Side-chain changes in a minibinder designed against a DUF2750 domain-containing protein

The target, a DUF2750 domain-containing protein, has the sequence: MSANNAKVQSVIETTFTTALNKLIFSESGNCYSDLYVQADPENGELQIYDEEEKLLEKTIIFDWVSCPCEDDVFNKQVISTLKSVLALLTAKKIFDNACFMKPFSISLTDEDFVVIEELLFLDDETLRLDDPLLKDLDADLDDFLAKLLSDVE

The starting design is a 73-residue minibinder: SRRERLLAKRAMLLRAFRAVRRRFRAKSRYIMRHVGRGERRAELKRQRRHKKRISRQFRAALARLDRLIRRAQ

Backbone model:
């Protein structure tokens, strides 16, 4: 049995939908720009985290544990399946909700949240010619914020 | 009006945040494609910490502007 059959895709879709709905219906008023995904083939866990690295939802995909393929082949299949499910959710417009700040990304990470693979990237299709140019990010941002907030009181 | 000025500042902040996030993505993609395997993870870790710090600054500024806009109603 393939580790990424239609049953596995359905479980992954449900897990993401549950996680995303927690953000969409949160009363916090927060906007989100990054989500992180961790997949552990040894115990079959799929875990979804918000950008503060807090767990939103997890599940166990038993088919991942029983897969006879080599680790490299398995990882590529998992990545491909995750991307396919996220493309389906994008087509269902779940990421159109205002709580998802563009550019928005979902990344596969290791347990230390270091990026392994970008699974989804959604950006505003409108080109803005007036975007600020920040040459030295740290210094330019401090100056930008100081000026922006200097007369708000 | 004051509310209109605050909304313009909020829009400027969001445009800056968008540009910064595009830069972080470009840097991460560069690291994944061009930095050697022995150094890649360390570079991505530094990138992650930098991104978190910058994002917190933007979100704090945005929260401050949103509070002021609510008061200006």
């Amino acid at each position: 049995m393939s580790a990424n059959n239609a049953k596995v895709q359905s479980v992954i879709e449900t897990t993401f939908t549950t996680a995303l709905n927690k953000l969409i219906f949160s009363e916090s008023g927060n906007c989100y720009s990054d989500l992180y995904v961790q997949a552990d083939p040894e115990n079959g866990e799929l875990q979804i985290y918000d950008e503060e690295e807090k767990l939103l939802e997890k599940t166990i995909i038993f088919d991942w544990v029983s897969c006879p393929c080599e680790d490299d082949v398995f990882n590529k299949q998992v990545i491909s399946t995750l991307k396919s499910v996220l493309a389906l959710l994008t087509a269902k417009k779940i990421f159109d909700n205002a709580c998802f700040m563009k550019p928005f990304s979902i990344s596969l990470t290791d347990e230390d949240f270091v990026v392994i693979e970008e699974l989804l990237f959604l950006d505003d299709e409108t080109l803005r010619l007036d975007d600020p140019l920040l040459k030295d990010l740290d210094a330019d941002l401090d100056d930008f914020l100081a000026k922006l907030l200097s007369d708000v009181e | 009006s004051r509310r209109e000025r605050l909304l313009a500042k909020r829009a400027m902040l969001l445009r800056a945040f968008r540009a910064v996030r595009r830069r972080f993505r470009a840097k991460s993609r560069y690291i994944m494609r061009h930095v050697g395997r022995g150094e890649r993870r360390a570079e991505l870790k530094r990138q992650r910490r930098h991104k978190k710090r910058i994002s917190r600054q933007f979100r704090a500024a945005l929260a401050r502007l949103d509070r002021l806009i609510r008061r200006a109603q």

The site on the target combines a hydrophobic helical surface, including Leu137, Leu141, Phe144 and Leu148, with strands and loops rich in acidic residues. The binder meets it with two helices carrying many arginines and lysines. All structures and mutational effects described here are computed predictions, not measurements. Each step makes one mutation in the working design, the best binder so far, and the mutation is carried forward only if it comes out ahead.

The first step, R41I in the binder's second helix, comes out behind in the prediction. Arg41 forms salt bridges with the target's Asp110 and Asp112 and rests against Val114 in the same loop. Isoleucine keeps no consistent contact, which suggests that this acidic loop calls for a long, positive side chain.

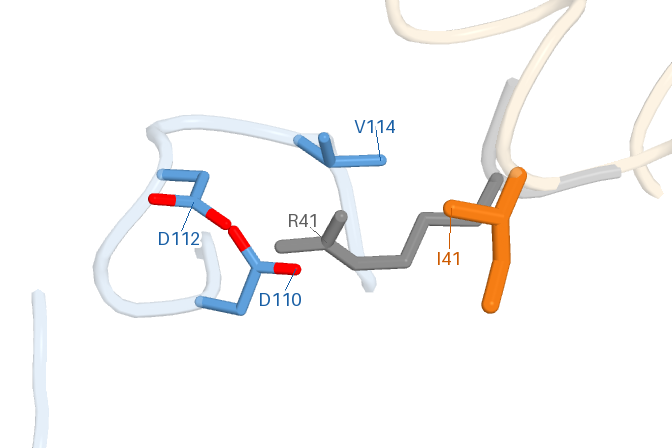
R41I, with the old side chain in gray, the new one in orange, and target residues Asp110, Asp112 and Val114 in blue. In every panel, a dashed line is a polar contact in that particular model; the description keeps to bonds found in a majority of the models.

R48P, also in the second helix, falls behind. Arg48 pairs with the target's Glu53 and lies against its Phe113, whereas proline retains only the Phe113 contact. The binder's Arg41 also loses touch with target Val114. Proline lacks the backbone amide hydrogen that a helix relies on, so local strain may matter alongside the uncompensated loss of contact.

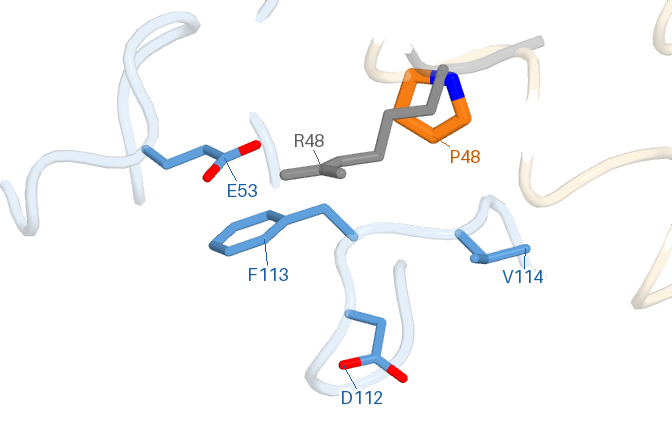
R48P with target residues Glu53, Phe113 and Val114.

With R21E, in the first helix, the design comes out behind. Arg21 hydrogen-bonds to the target's Ser33 and Pro103 and forms a salt bridge with its Asp34. Glutamate keeps a bond to the Ser33 side chain but loses the backbone bonds and places a negative charge beside Asp34, a repulsion that probably contributes to the setback.

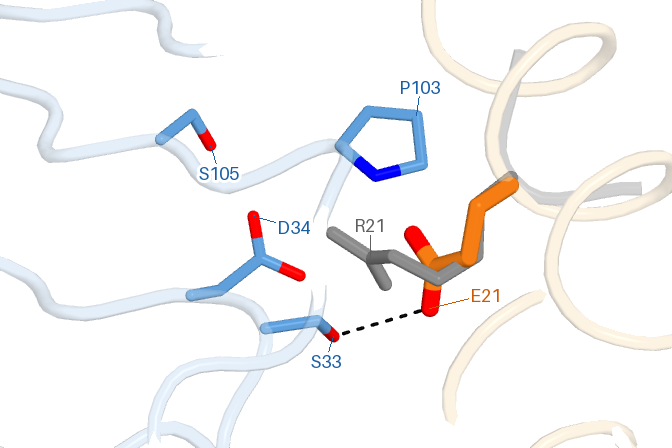
R21E with target residues Ser33, Asp34 and Pro103.

R23M comes out about level with the working design. In the first helix, Arg23 touches the target's Leu134 and hydrogen-bonds to its backbone, while methionine lies against target Leu137 instead. The exchange brings no clear benefit, and arginine stays.

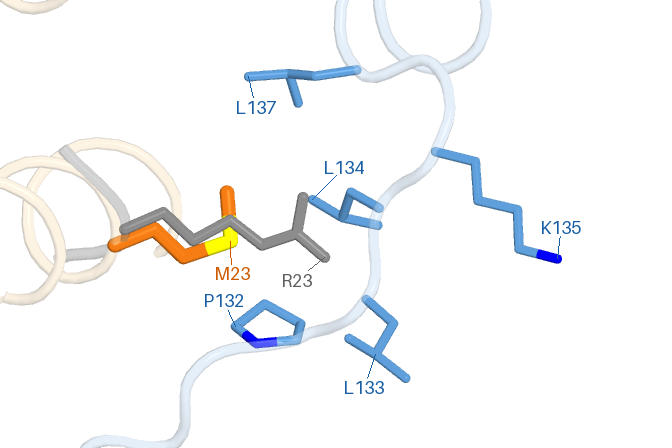
R23M near target residues Leu134 and Leu137.

L44Y, in the second helix, lands far behind in the prediction. Leu44 sits against the target's Val114. Tyrosine reaches both Val114 and its neighbour Val115, but the binder shifts on the target, and binder Arg59 loses its hydrogen bonds to target Cys31 and Ser33. The ring seems too bulky to fit without disturbing distant contacts.

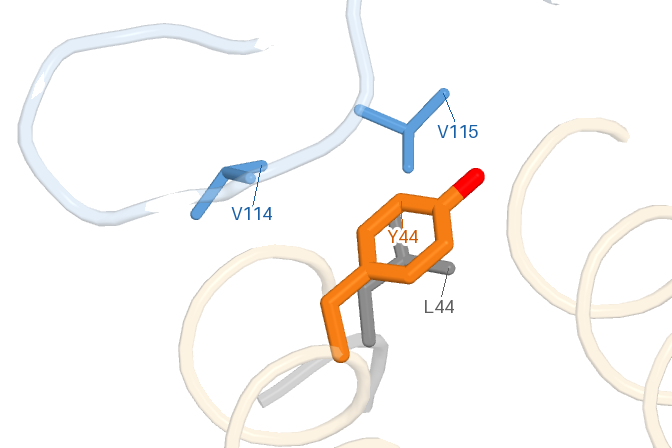
L44Y beside target residues Val114 and Val115.

M12G leaves the prediction essentially unchanged. Met12, in the first helix, rests on the target's Leu148, whereas glycine only grazes its Phe144. The methionine side chain apparently contributes little, but removing it gains nothing, so the starting sequence remains the working design.

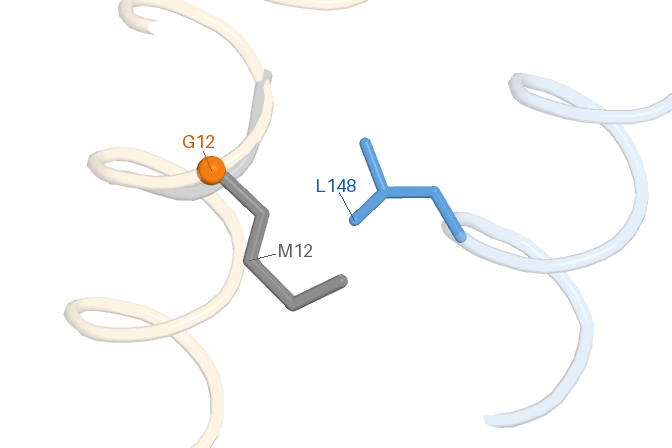
M12G beside target residue Leu148.

M12I, at the same position, comes out ahead. Isoleucine keeps the contact with target Leu148 and adds one with Phe144, so its branched shape may suit this hydrophobic helix. Other contacts rearrange too: binder Arg18 gains a hydrogen bond to the backbone of target Lys102, while binder Arg21 loses its polar links to target Ser33 and Asp34. The benefit therefore need not be purely local. Ile12 enters the working design.

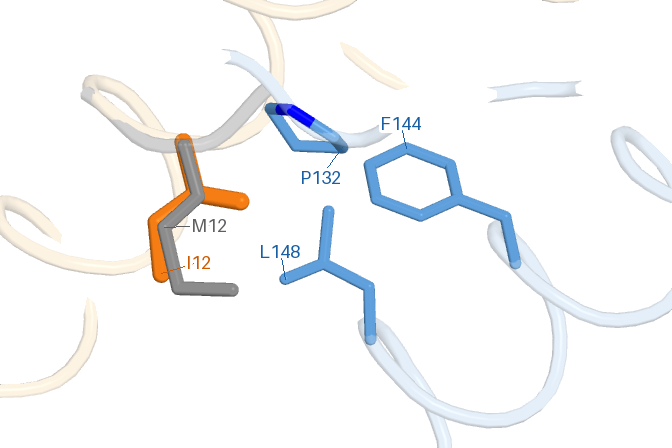
M12I with target residues Phe144 and Leu148.

R18K, in the first helix, moves the design ahead again. Arg18 forms salt bridges with the target's Asp124 and Glu125, bonds to its Lys102 backbone and lies against its Pro103. Lysine keeps only the Pro103 and Asp124 interactions, so the contacts do not explain the gain. Lys18 is carried forward with Ile12.

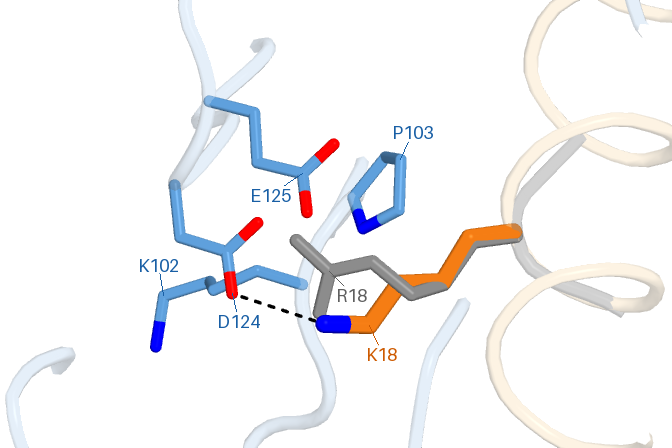
R18K with target residues Lys102, Pro103, Asp124 and Glu125.

R48F comes out ahead in the prediction. Phenylalanine gives up arginine's salt bridge to target Glu53 and settles among the target's Tyr36, Glu53 and Phe113, while binder Arg21 regains its salt bridge to target Asp34. Read alongside R48P, this suggests that the charge is dispensable when the replacement tolerates a helix and fills the space beside the two aromatic rings. Phe48 joins the working design.

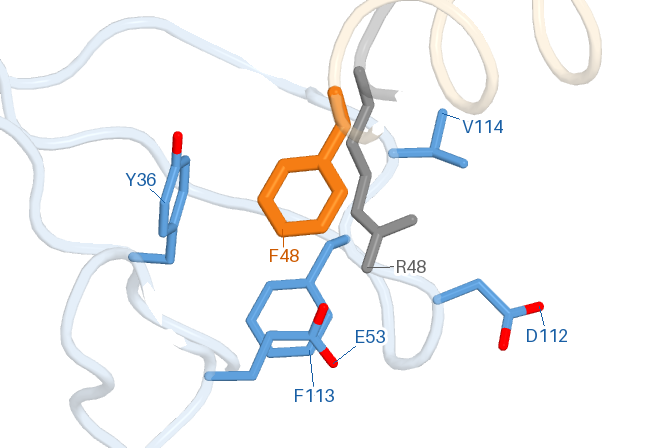
R48F with target residues Tyr36, Glu53 and Phe113.

R25K, in the first helix, puts the design far behind. Arg25 forms a salt bridge with the target's Glu118 and leans on its Phe121. Lysine keeps the Phe121 contact but turns from Glu118 to target Asp34 and Ser105. Since the charge is preserved, the likely difference is arginine's longer reach and broad guanidinium group, which can pair closely with the Glu118 carboxylate.

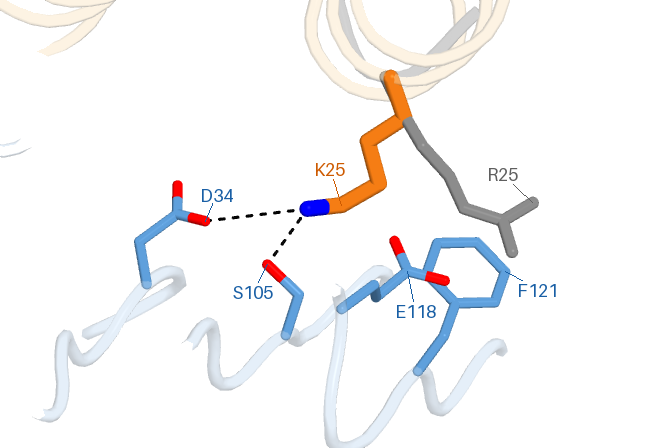
R25K with target residues Asp34, Ser105, Glu118 and Phe121.

R59K, the same exchange in the second helix, comes out roughly even and is not kept. Lysine reproduces arginine's hydrogen bonds to the target's Cys31 backbone and Ser33, as well as the salt bridge with its Glu51. Here the two basic residues appear interchangeable.

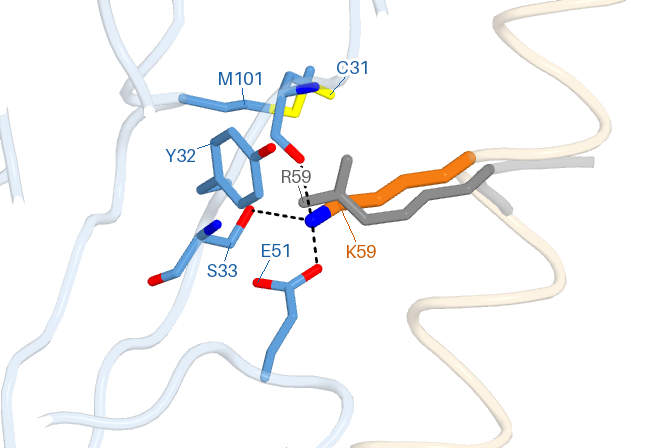
R59K with target residues Cys31, Ser33 and Glu51.

After K9M, in the first helix, the prediction is about level. Lys9 pairs with the target's Asp151, bonds to its Leu148 backbone and touches its Val152. Methionine holds none of these, and binder Ile12 also loses contact with target Phe144 and Leu148. The contacts do not explain this tolerance, which also cautions against crediting the earlier Ile12 gain to packing alone. Lys9 stays.

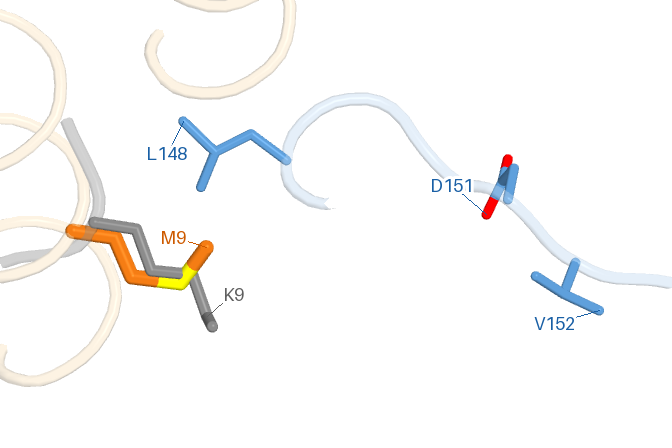
K9M near target residues Leu148, Asp151 and Val152.

R22E comes out behind. From the first helix, Arg22 forms salt bridges with three consecutive target residues, Asp123, Asp124 and Glu125, and rests on target Pro103. Glutamate loses these interactions and brings its own negative charge close to Asp123. As at binder position 21, attraction has probably become repulsion.

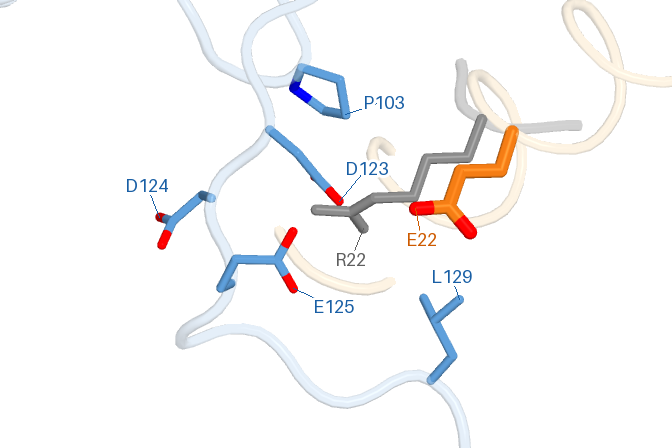
R22E with target residues Pro103, Asp123, Asp124 and Glu125.

R71G, near the end of the second helix, makes no appreciable difference to the prediction. Neither arginine nor glycine holds a lasting contact with the target, consistent with a position outside the interface. The working design is unchanged.

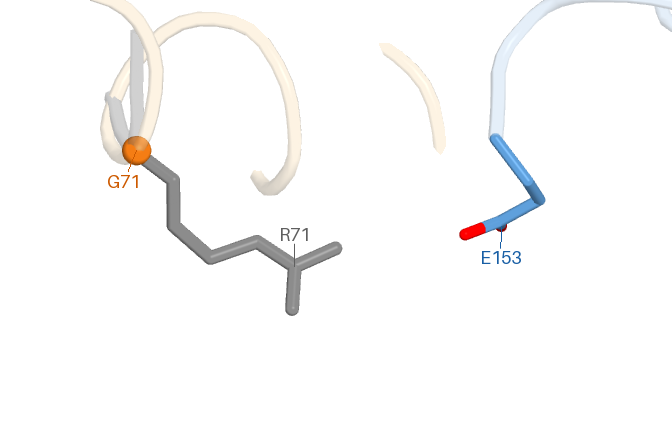
R71G with target residue Glu153.

R23E comes out about even and is not adopted. Glutamate loses arginine's hydrogen bond to the backbone of target Leu134 and finds no regular partner. Together with R23M, this suggests that the bond matters little, and that a charge reversal can be tolerated where the side chain has no acidic partner.

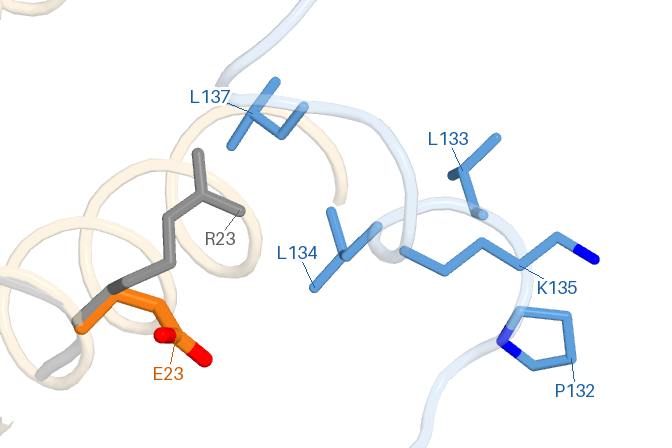
R23E near target residues Leu134, Lys135 and Leu137.

L65V, in the second helix, is neither clearly ahead nor behind. Leu65 lies against the target's Leu149, which the shorter valine only just reaches. Close packing at this spot seems to add little, and the working design keeps leucine.

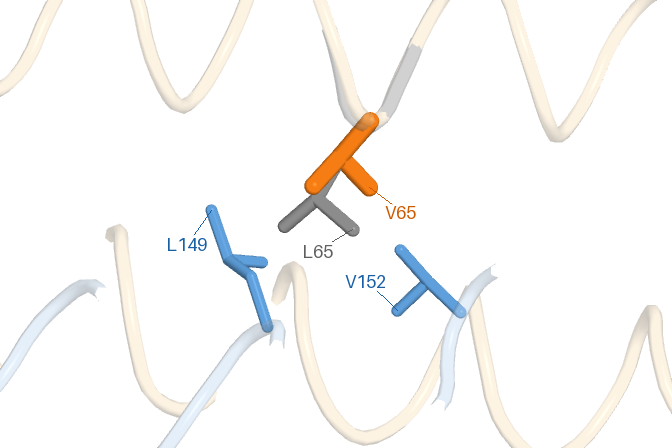
L65V with target residues Leu149 and Val152.

L6P also comes out about level and is not kept. Proline loses leucine's contact with target Val152, and binder Arg2 loses its hydrogen bond to that residue's backbone. The beginning of the first helix meets the target's terminal loop here, and may be peripheral enough to absorb the disruption.

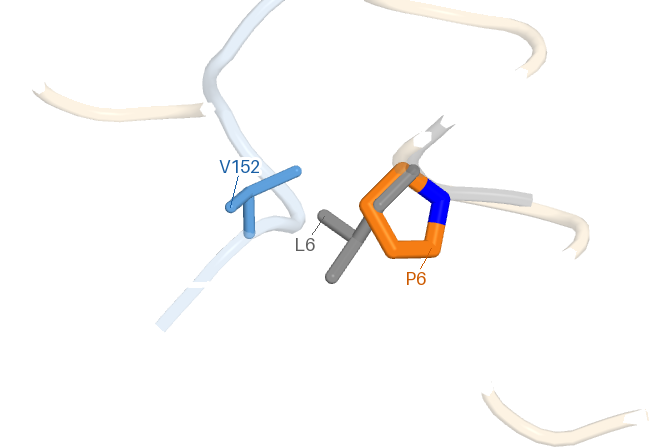
L6P beside target residue Val152.

The best design overall is M12I+R18K+R48F, which comes out far ahead of the start and has a confidently predicted interface. Its sequence is: SRRERLLAKRAILLRAFKAVRRRFRAKSRYIMRHVGRGERRAELKRQFRHKKRISRQFRAALARLDRLIRRAQ

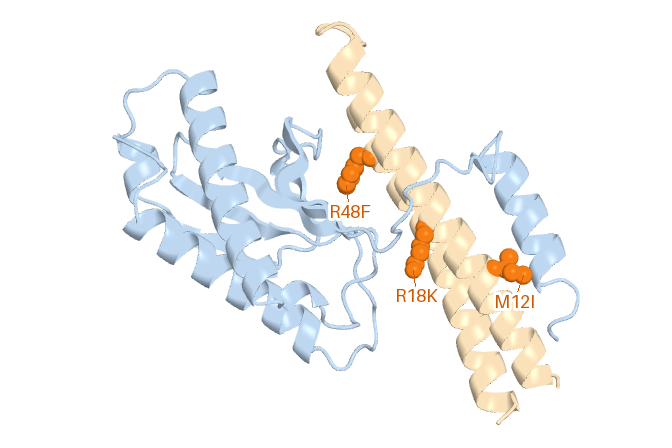
The final complex, with the target in pale blue, the binder in pale orange and the side chains of M12I+R18K+R48F as orange spheres.

The predictions favor a binder that meets the target's acidic strands and loops with well-placed positive charges. Binder Arg21 faces target Asp34, Arg22 the target's Asp123 to Glu125 loop, Arg25 its Glu118, and Arg41 its Asp110 and Asp112. The choice of basic residue depends on the position: arginine is strongly preferred to lysine at binder position 25, lysine is preferred at 18, and either serves at 59.

Among the binder's hydrophobic positions, the predictions favor isoleucine at 12, facing target Phe144 and Leu148, phenylalanine at 48, beside target Tyr36 and Phe113, and the moderate size of leucine at 44, against target Val114. Binder Val20, Phe24, Ile54 and Phe58 cover target Leu137 and Leu141 in the model, although their importance is untested. Binder positions 6, 9, 23, 65 and 71 tolerate the replacements tried. The changes to avoid, for predicted binding, are acidic residues at 21 or 22, a short hydrophobic residue at 41, a bulky ring at 44, proline at 48 and the loss of arginine at 25.